Client: The target is an ASCH domain protein from Planctomycetota, possibly one domain of it: MLLFKRKFLEAIRAGEKTQTIRLWKHRMMRTGQRSYIPGVGPIRITLVNSVELENLTDEDARPDGFDTADALRAELHTIYGDKLAAGYQTFRVVFERQPSPEPPETSQAPESPAES

The starting minibinder is: SKAARDAARAERIARQMLRHLGERGYQETKRLLRMLERGEGAAFGLDEEERLFTMTVFRMFIAAFEEKKRQ

Structure prediction before any mutation:
Amino acid sequence: MLLFKRKFLEAIRAGEKTQTIRLWKHRMMRTGQRSYIPGVGPIRITLVNSVELENLTDEDARPDGFDTADALRAELHTIYGDKLAAGYQTFRVVFERQPSPEPPETSQAPESPAES
Amino acid sequence: SKAARDAARAERIARQMLRHLGERGYQETKRLLRMLERGEGAAFGLDEEERLFTMTVFRMFIAAFEEKKRQ
Repeated sequence: MLLFKRKFLEAIRAGEKTQTIRLWKHRMMRTGQRSYIPGVGPIRITLVNSVELENLTDEDARPDGFDTADALRAELHTIYGDKLAAGYQTFRVVFERQPSPEPPETSQAPESPAES
Repeated sequence: SKAARDAARAERIARQMLRHLGERGYQETKRLLRMLERGEGAAFGLDEEERLFTMTVFRMFIAAFEEKKRQ
């Protein structure tokens, strides 16, 4: 199961965000693993590998939902702060949504503008 | 109110989880809730508000899953 800030859920639903960077002491997920994102639905993990943040390119940042590697690094420093140096490893986690029987659309689904 | 909107959102997410997750997902959710209760939200990229919200969602899901099992 992968947990996200609310602000990233729409980009994940739209397929614009297919990657997250996680700090773990040890690998917590495997390539091919089935998982779930609360607020999005079922997913499959397509890749997990160790990375160095300073080596990420702008091309690496786009699947995470960032225009540049500098923007991605800035967000990760905001989230993790000093834990980057505290014996944690940095992992790239790539995922894909499993097919939904009813994709999020502008239908009259309960999550539409009728919320108040 | 914000509190009412947050509660409604939490309930919607918990109901979705109940439709998609079985026993393995239930056990994983319980493990993750224990980690969040220990303040380990940073390991998931969550700030304090999001940690507390996620705990609310997981508690709702767990309670509903356990109730369903009793019936």

Consultant: Every structure and binding change here is a computer prediction, not a measurement.

Client: What happens with R9P, E28Q and F58I in the binder?

Consultant: Arg9 lies against the target's like-charged Arg6, Glu28 hydrogen-bonds to the target's Met1 backbone, and Phe58 covers target Met1, Leu3 and Pro38. Predicted binding is reduced. The pose shifts, Pro9 has no stable partner, Gln28 keeps the hydrogen bond, and Ile58 reaches only Met1. Thinner hydrophobic cover and a proline within a helix may both cost something.

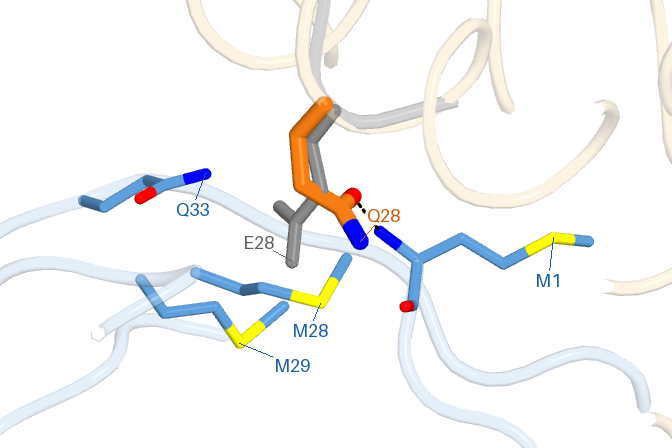
E28Q near target Met1, Met28, Met29 and Gln33, with the old side chain gray, the new one orange and target residues blue. The close-ups each come from a single predicted structure, whose polar contacts are dashed; the text follows the consensus of the predictions, so the two can differ.

Client: And M17V, L21I and L36V?

Consultant: Met17, in the first helix, rests on target Tyr36 and Pro38. Leu21, in the following loop, also meets Tyr36, while Leu36 grazes target Leu3. The variant scores far below the parent sequence. It docks differently, with Val17 and Ile21 against Met1 and Tyr36, and Val36 free. Beta-branched side chains may fit this surface poorly.

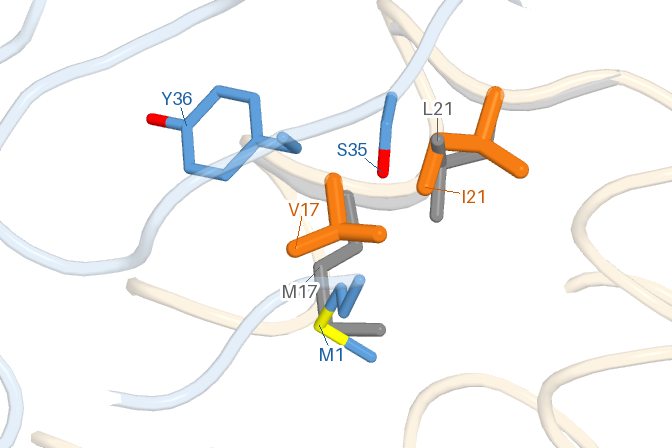
L21I and M17V beside target Met1, Ser35 and Tyr36.

Client: What about R5K, Q16R and L21A?

Consultant: Arg5 has no regular partner, Gln16 hydrogen-bonds to the target's Val40 backbone, and Leu21 leans on target Tyr36. The predicted effect is negative. Lys5 stays free, Arg16 only brushes Tyr36 and Glu105, and Ala21 loses the ring. Losing that packing or the hydrogen bond could explain it.

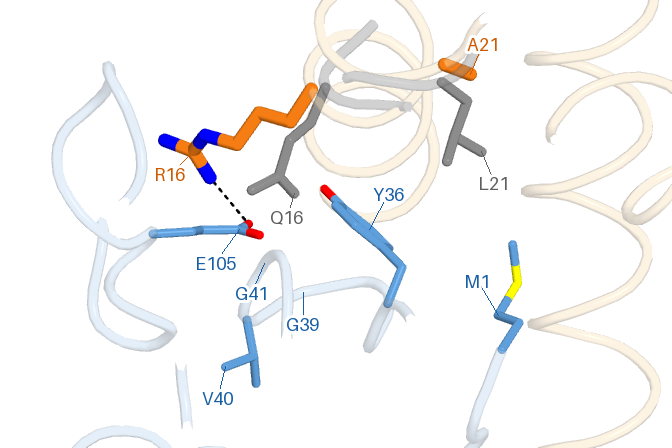
Q16R and L21A with target Tyr36, Val40 and Glu105.

Client: How do R9E, A42V and K69R fare?

Consultant: Arg9 faces target Arg6, loop residue Ala42 skims target Tyr80, and Lys69 has no lasting contact. Predicted binding is improved, and this becomes the parent sequence. Glu9 and the binder's Glu49 now form salt bridges with Arg6, Val42 nestles against Tyr80 and Lys83, and Arg69 stays free. Turning repulsion into attraction is a plausible cause, though the step doesn't isolate it.

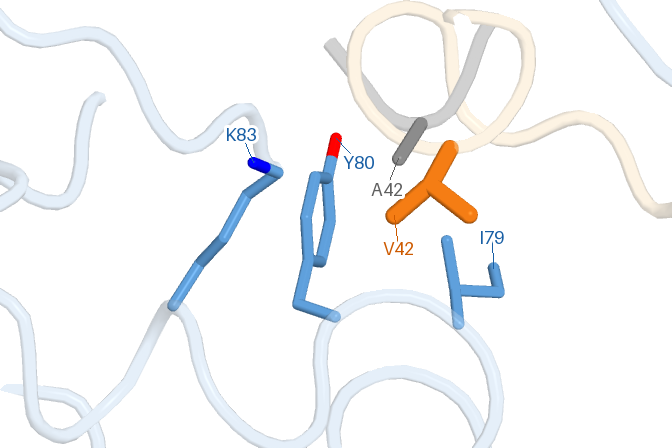
A42V beside target Ile79, Tyr80 and Lys83.

Client: What do H20E, L21V and L46P do?

Consultant: His20 and Leu21 share target Tyr36, with His20 also on Pro42. Loop residue Leu46 lies across target Leu3, Phe4 and Lys5. Predicted binding is sharply reduced. No reliable pose emerges, so I can only infer that disturbing both hydrophobic patches at once is too much.

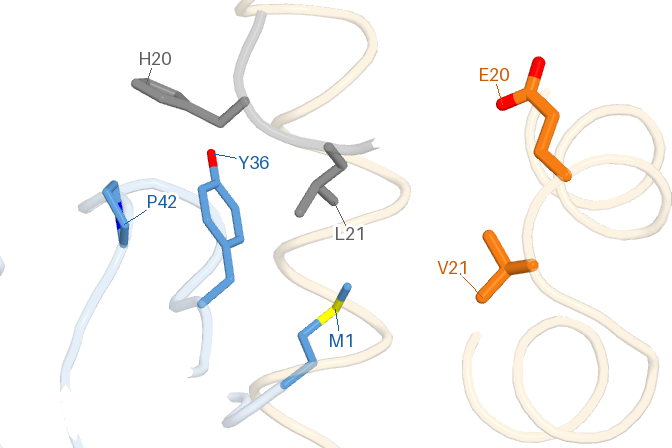
H20E and L21V overlaid on the parent's pose, near target Met1, Tyr36 and Pro42.

Client: And D6G, I13E and F44Y?

Consultant: Asp6 pairs with target Arg6, and Ile13 sits on target Pro38 and Gly39. Phe44 contacts target Leu3 and makes a backbone hydrogen bond to Arg22. Predicted binding is essentially unchanged, so the parent stays. In a shifted pose, Gly6 and Glu9 make no salt bridge, but Glu13 hydrogen-bonds to the Gly39 backbone and Tyr44 lies against Leu3 and Arg22. Gains may offset losses.

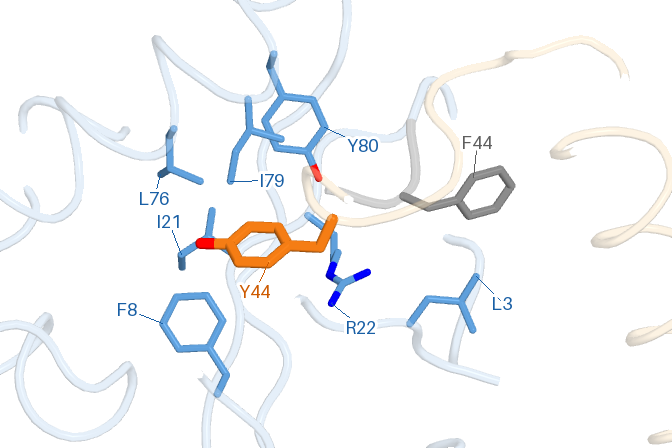
F44Y among target Leu3, Arg22, Ile79 and Tyr80.

Client: What comes of E9Y, I13F and L36M?

Consultant: Glu9 has its salt bridge to target Arg6, Ile13 covers target Pro38 and Gly39, and Leu36 has no steady partner. The variant scores level with the parent and isn't kept. Tyr9 and Met36 touch the target only lightly, while Phe13 adds target Leu9 to its contacts. The Glu9 bridge seems dispensable, at least alongside this extra packing.

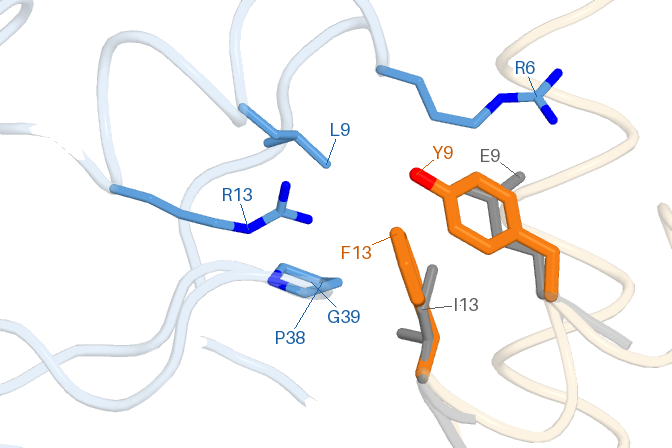
I13F and E9Y near target Arg6, Leu9, Pro38 and Gly39.

Client: How about E28F, A43V and E50Y?

Consultant: Glu28 hydrogen-bonds to target Met1, and Ala43 brushes target Tyr80. Glu50, in the third helix, lies along target Lys5 and Arg6, holding Arg6 by both a salt bridge and a hydrogen bond to its backbone. This comes out behind in the prediction. Phe28 and Tyr50 keep only packing, Val43 is free, and the shifted pose breaks the Asp6 and Glu9 bridges too. Arg6 probably misses its acidic partners.

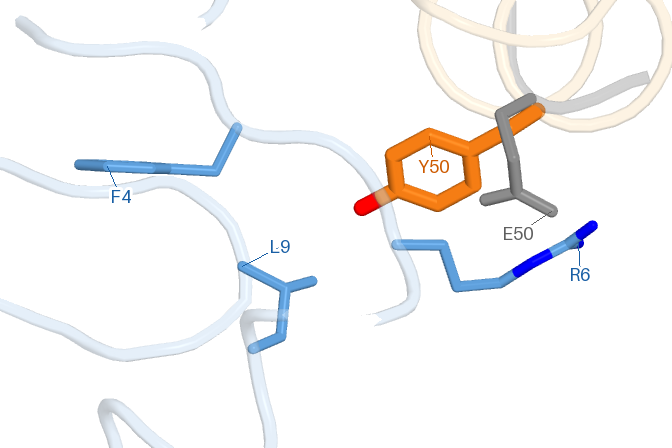
E50Y beside target Phe4, Arg6 and Leu9.

Client: And F44L, L46Y and F58E?

Consultant: All three original side chains converge on target Leu3, with Leu46 extending to Phe4 and Lys5, and Phe58 to Met1. The predicted effect is strongly negative. The complex has no trustworthy arrangement. A charge at 58 and a bulkier residue at 46 may spoil this hydrophobic cluster.

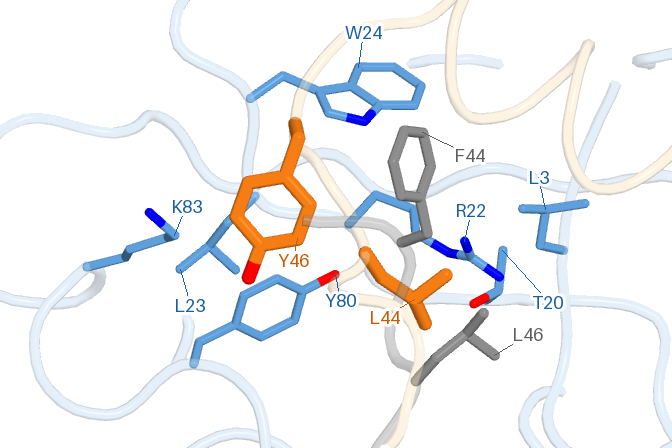
L46Y and F44L overlaid on the parent's pose, near target Leu3, Arg22 and Tyr80.

Client: What happens with G25N, V42Y and E50K?

Consultant: Gly25 is just within reach of target Met1, Val42 rests on target Tyr80 and Lys83, and Glu50 grips target Arg6. The variant falls far behind in the prediction. Asn25 and Tyr42 find no stable partners, Lys50 retains only Lys5, and the Glu49 bridge disappears. Lysine probably suits this positive patch badly, though tyrosine may also be too large at 42.

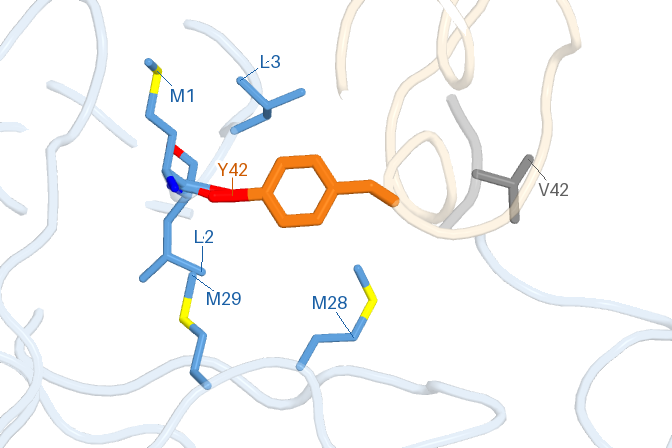
V42Y with target Met1, Leu2, Leu3, Met28 and Met29.

Client: What about D6W, L21Q and G45T?

Consultant: Asp6 bridges to target Arg6, Leu21 meets target Tyr36, and loop residue Gly45 skims target Lys5, Ile79 and Tyr80. It scores well below the parent. Trp6 and Gln21 lose their partners, Thr45 presses on Tyr80, and the binder's Phe44 leaves Leu3 as the pose shifts. Lost hydrophobic contact on both sides is a likely contributor.

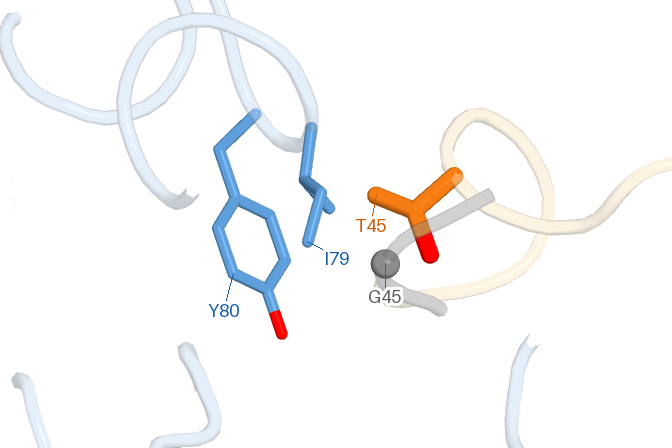
G45T beside target Ile79 and Tyr80.

Client: And D6W with Q16I and L46I?

Consultant: Asp6 pairs with target Arg6, Gln16 hydrogen-bonds to the target backbone at Gly39 and Val40, and Leu46 spans target Leu3 to Lys5. Predicted binding is reduced. Trp6 only grazes Arg6, Ile16 touches Gly39 without hydrogen bonding, and Ile46 gives up Lys5. Several small losses may add up.

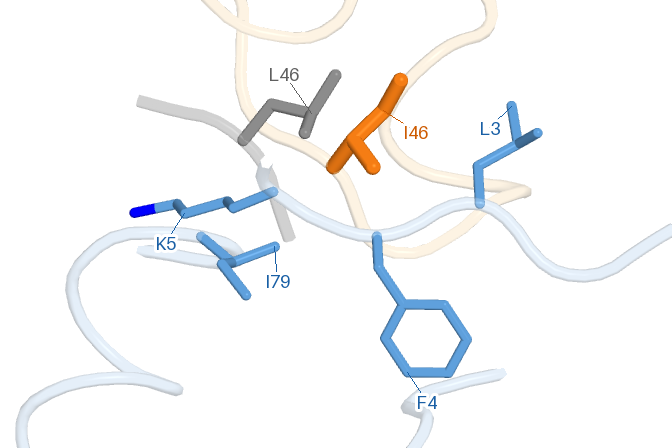
L46I with target Leu3, Phe4, Lys5 and Ile79.

Client: How do E9D, M17Y and G45F turn out?

Consultant: Glu9 pairs with target Arg6, Met17 lies on target Tyr36 with a backbone hydrogen bond, and Gly45 sits lightly by target Ile79 and Tyr80. Predicted binding is greatly reduced. Asp9 loses Arg6, Tyr17 meets Tyr36 and Pro38 without that bond, and Phe45 lodges against Arg22, Ile79 and Tyr80. The pose shifts, perhaps because the added rings need too much room.

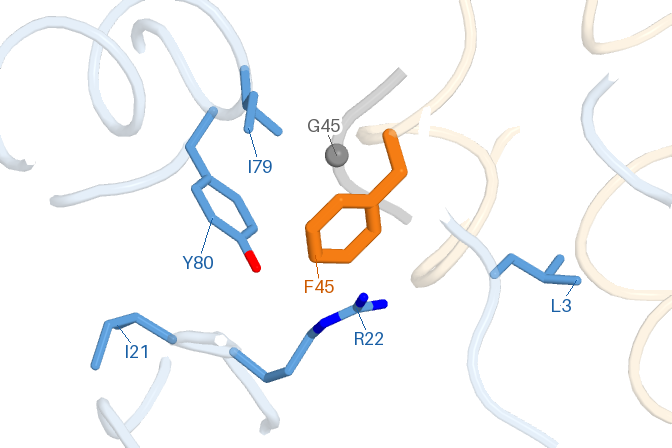
G45F among target Leu3, Arg22, Ile79 and Tyr80.

Client: What of E9Q, F53W and F58W?

Consultant: Glu9 and Phe53 both contact target Arg6, while Phe58 covers target Met1 and Leu3. This scores below the parent. Gln9 trades the salt bridge for a hydrogen bond, and both tryptophans keep the old partners. Their bulk may drive the accompanying shift, which separates the binder's Leu46 from Phe4 and Gln16 from Val40.

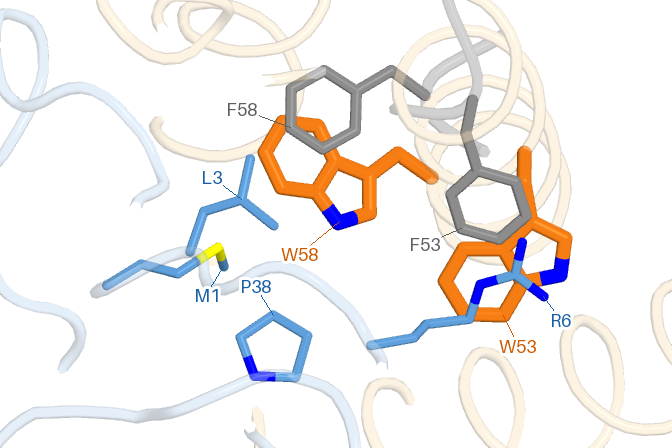
F58W and F53W near target Met1, Leu3, Arg6 and Pro38.

Client: And H20L, F44L and E50D?

Consultant: His20 touches target Tyr36 and Pro42, Phe44 holds target Leu3 and Arg22, and Glu50 engages target Lys5 and Arg6. The predicted effect is about neutral, and the parent stays. Despite a shift, Leu20 keeps Tyr36, while Leu44 and Asp50 reproduce the old contacts. Preserving the chemistry seems enough here, which suggests F44L wasn't the main problem earlier.

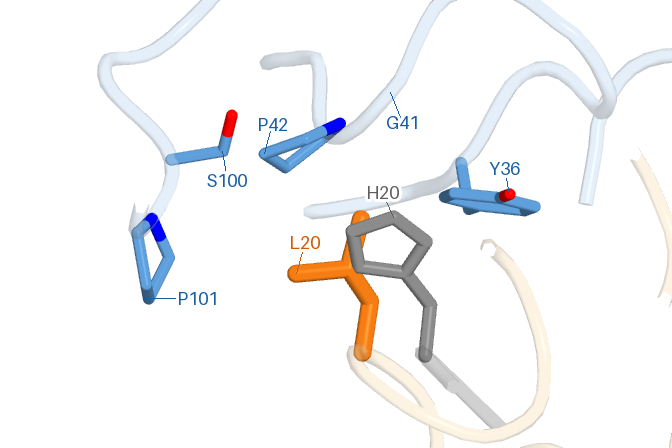
H20L beside target Tyr36, Pro42 and Pro101.

Client: What do E28D, E49Q and E50K do?

Consultant: Glu28 bonds to the target's Met1 backbone, and Glu49 and Glu50 both form salt bridges with target Arg6. The predicted effect is heavily negative. No dependable pose is found. Neutralizing one acid and reversing its neighbor plausibly leaves the binder repelling Lys5 and Arg6.

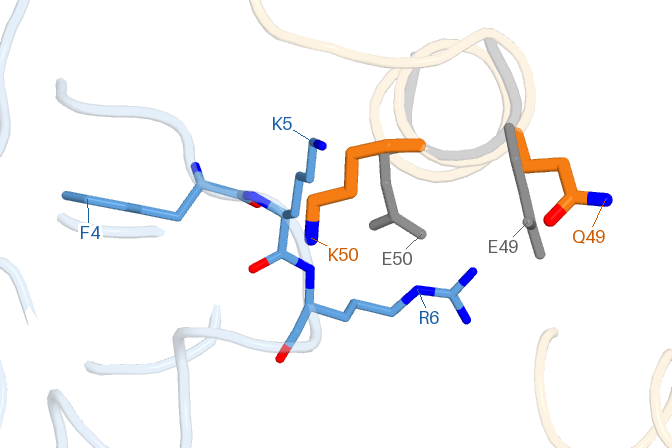
E50K and E49Q overlaid on the parent's pose, near target Phe4, Lys5 and Arg6.

Client: How about E28R, L32I and V42A?

Consultant: In the second helix, Glu28 and Leu32 contact target Met1, Glu28 with a hydrogen bond. Val42 lies against target Tyr80 and Lys83. The variant comes out ahead in the prediction and becomes the parent sequence. The pose shifts, Arg28 merely brushes Met1, and Ile32 stays on it. Ala42 keeps both partners and adds a backbone hydrogen bond to Tyr80, perhaps because the loop can settle closer. Neither Val42 nor the Glu28 bond appears essential.

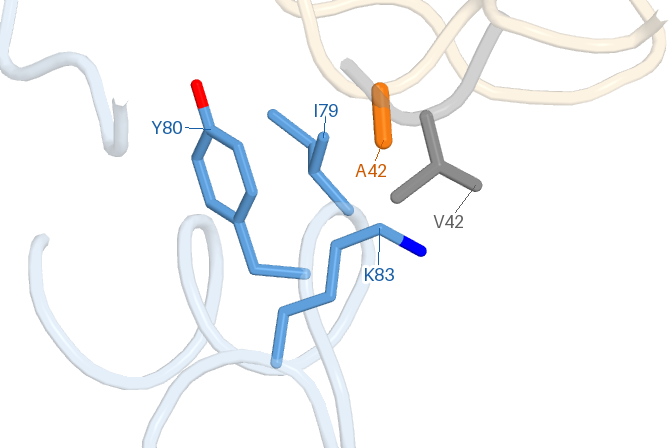
V42A beside target Ile79, Tyr80 and Lys83.

Client: And M17H, T29I and D47N?

Consultant: Met17 covers target Tyr36 and Pro38, Thr29 grazes target Met1, and loop residue Asp47 forms a salt bridge with target Lys5. It scores far below the new parent. The pose is too uncertain to read, but removing both a flexible hydrophobic side chain and a charge pair could account for that.

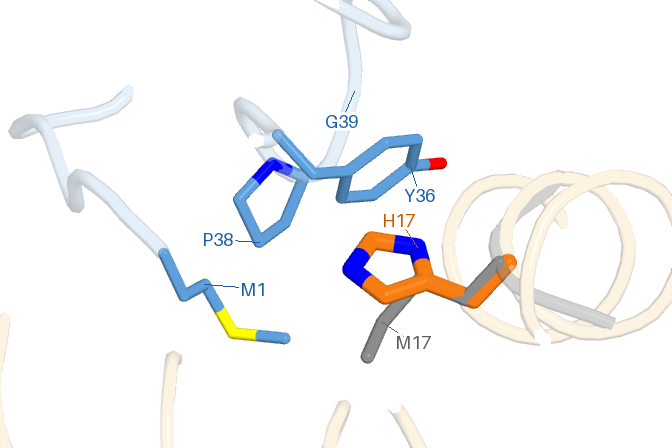
M17H overlaid on the parent's pose, near target Met1, Tyr36, Pro38 and Gly39.

Client: What happens with E9D, G45A and K68A?

Consultant: Glu9 pairs with target Arg6, Gly45 lightly touches target Lys5, Arg22, Ile79 and Tyr80, and Lys68 has no regular partner. Predicted binding is about unchanged, so the parent stays. Asp9 only skims Arg6, Ala45 tucks against Arg22 and Ile79, and Ala68 is free. A methyl group apparently fits at 45.

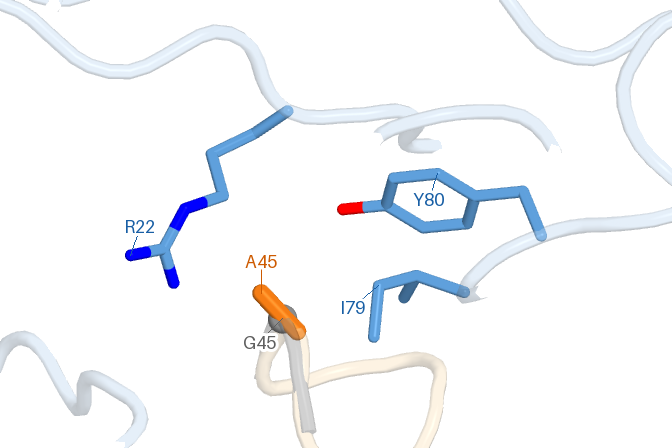
G45A beside target Arg22, Ile79 and Tyr80.

Client: Which design is best overall?

Consultant: The one from the E28R, L32I and V42A step: SKAARDAAEAERIARQMLRHLGERGYQRTKRILRMLERGEGAAFGLDEEERLFTMTVFRMFIAAFEEKRRQ

It differs from the start by R9E, E28R, L32I and K69R. Its predicted binding is greatly improved, and its modelled interface is confident.

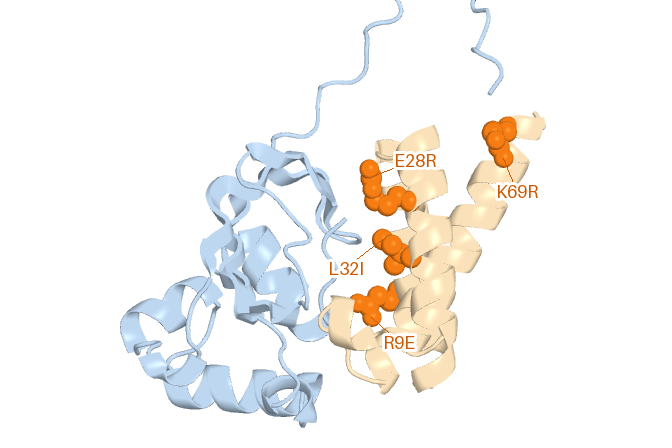
The whole final complex, with the target pale blue, the binder pale orange and side chains that differ from the start as orange spheres.

Client: So what does this target want from a binder?

Consultant: The predictions favor acids facing target Lys5 and Arg6. Binder position 50 looks central and takes glutamate or aspartate, supported by Asp47, Glu49 and the more dispensable Asp6 and Glu9.

They also favor well-fitted hydrophobic side chains: Ile32, Phe44 or Leu44, Leu46 and Phe58 around target Met1, Leu3 and Phe4, and Met17 and Leu21 on target Tyr36. Ile13, Gln16 and His20 line the target's stretch from Tyr36 to Pro42, with some latitude at 13 and 20. Small residues at 42 and 45 suit the loop beside target Tyr80, where backbone hydrogen bonds reach Arg22, Trp24 and Tyr80.

Avoid lysine at 50, bulk at 42 or 45, a charge at 58, and departures from Met17, Leu21 or Leu46. Since every step combines replacements, these preferences are inferred from patterns across the predictions.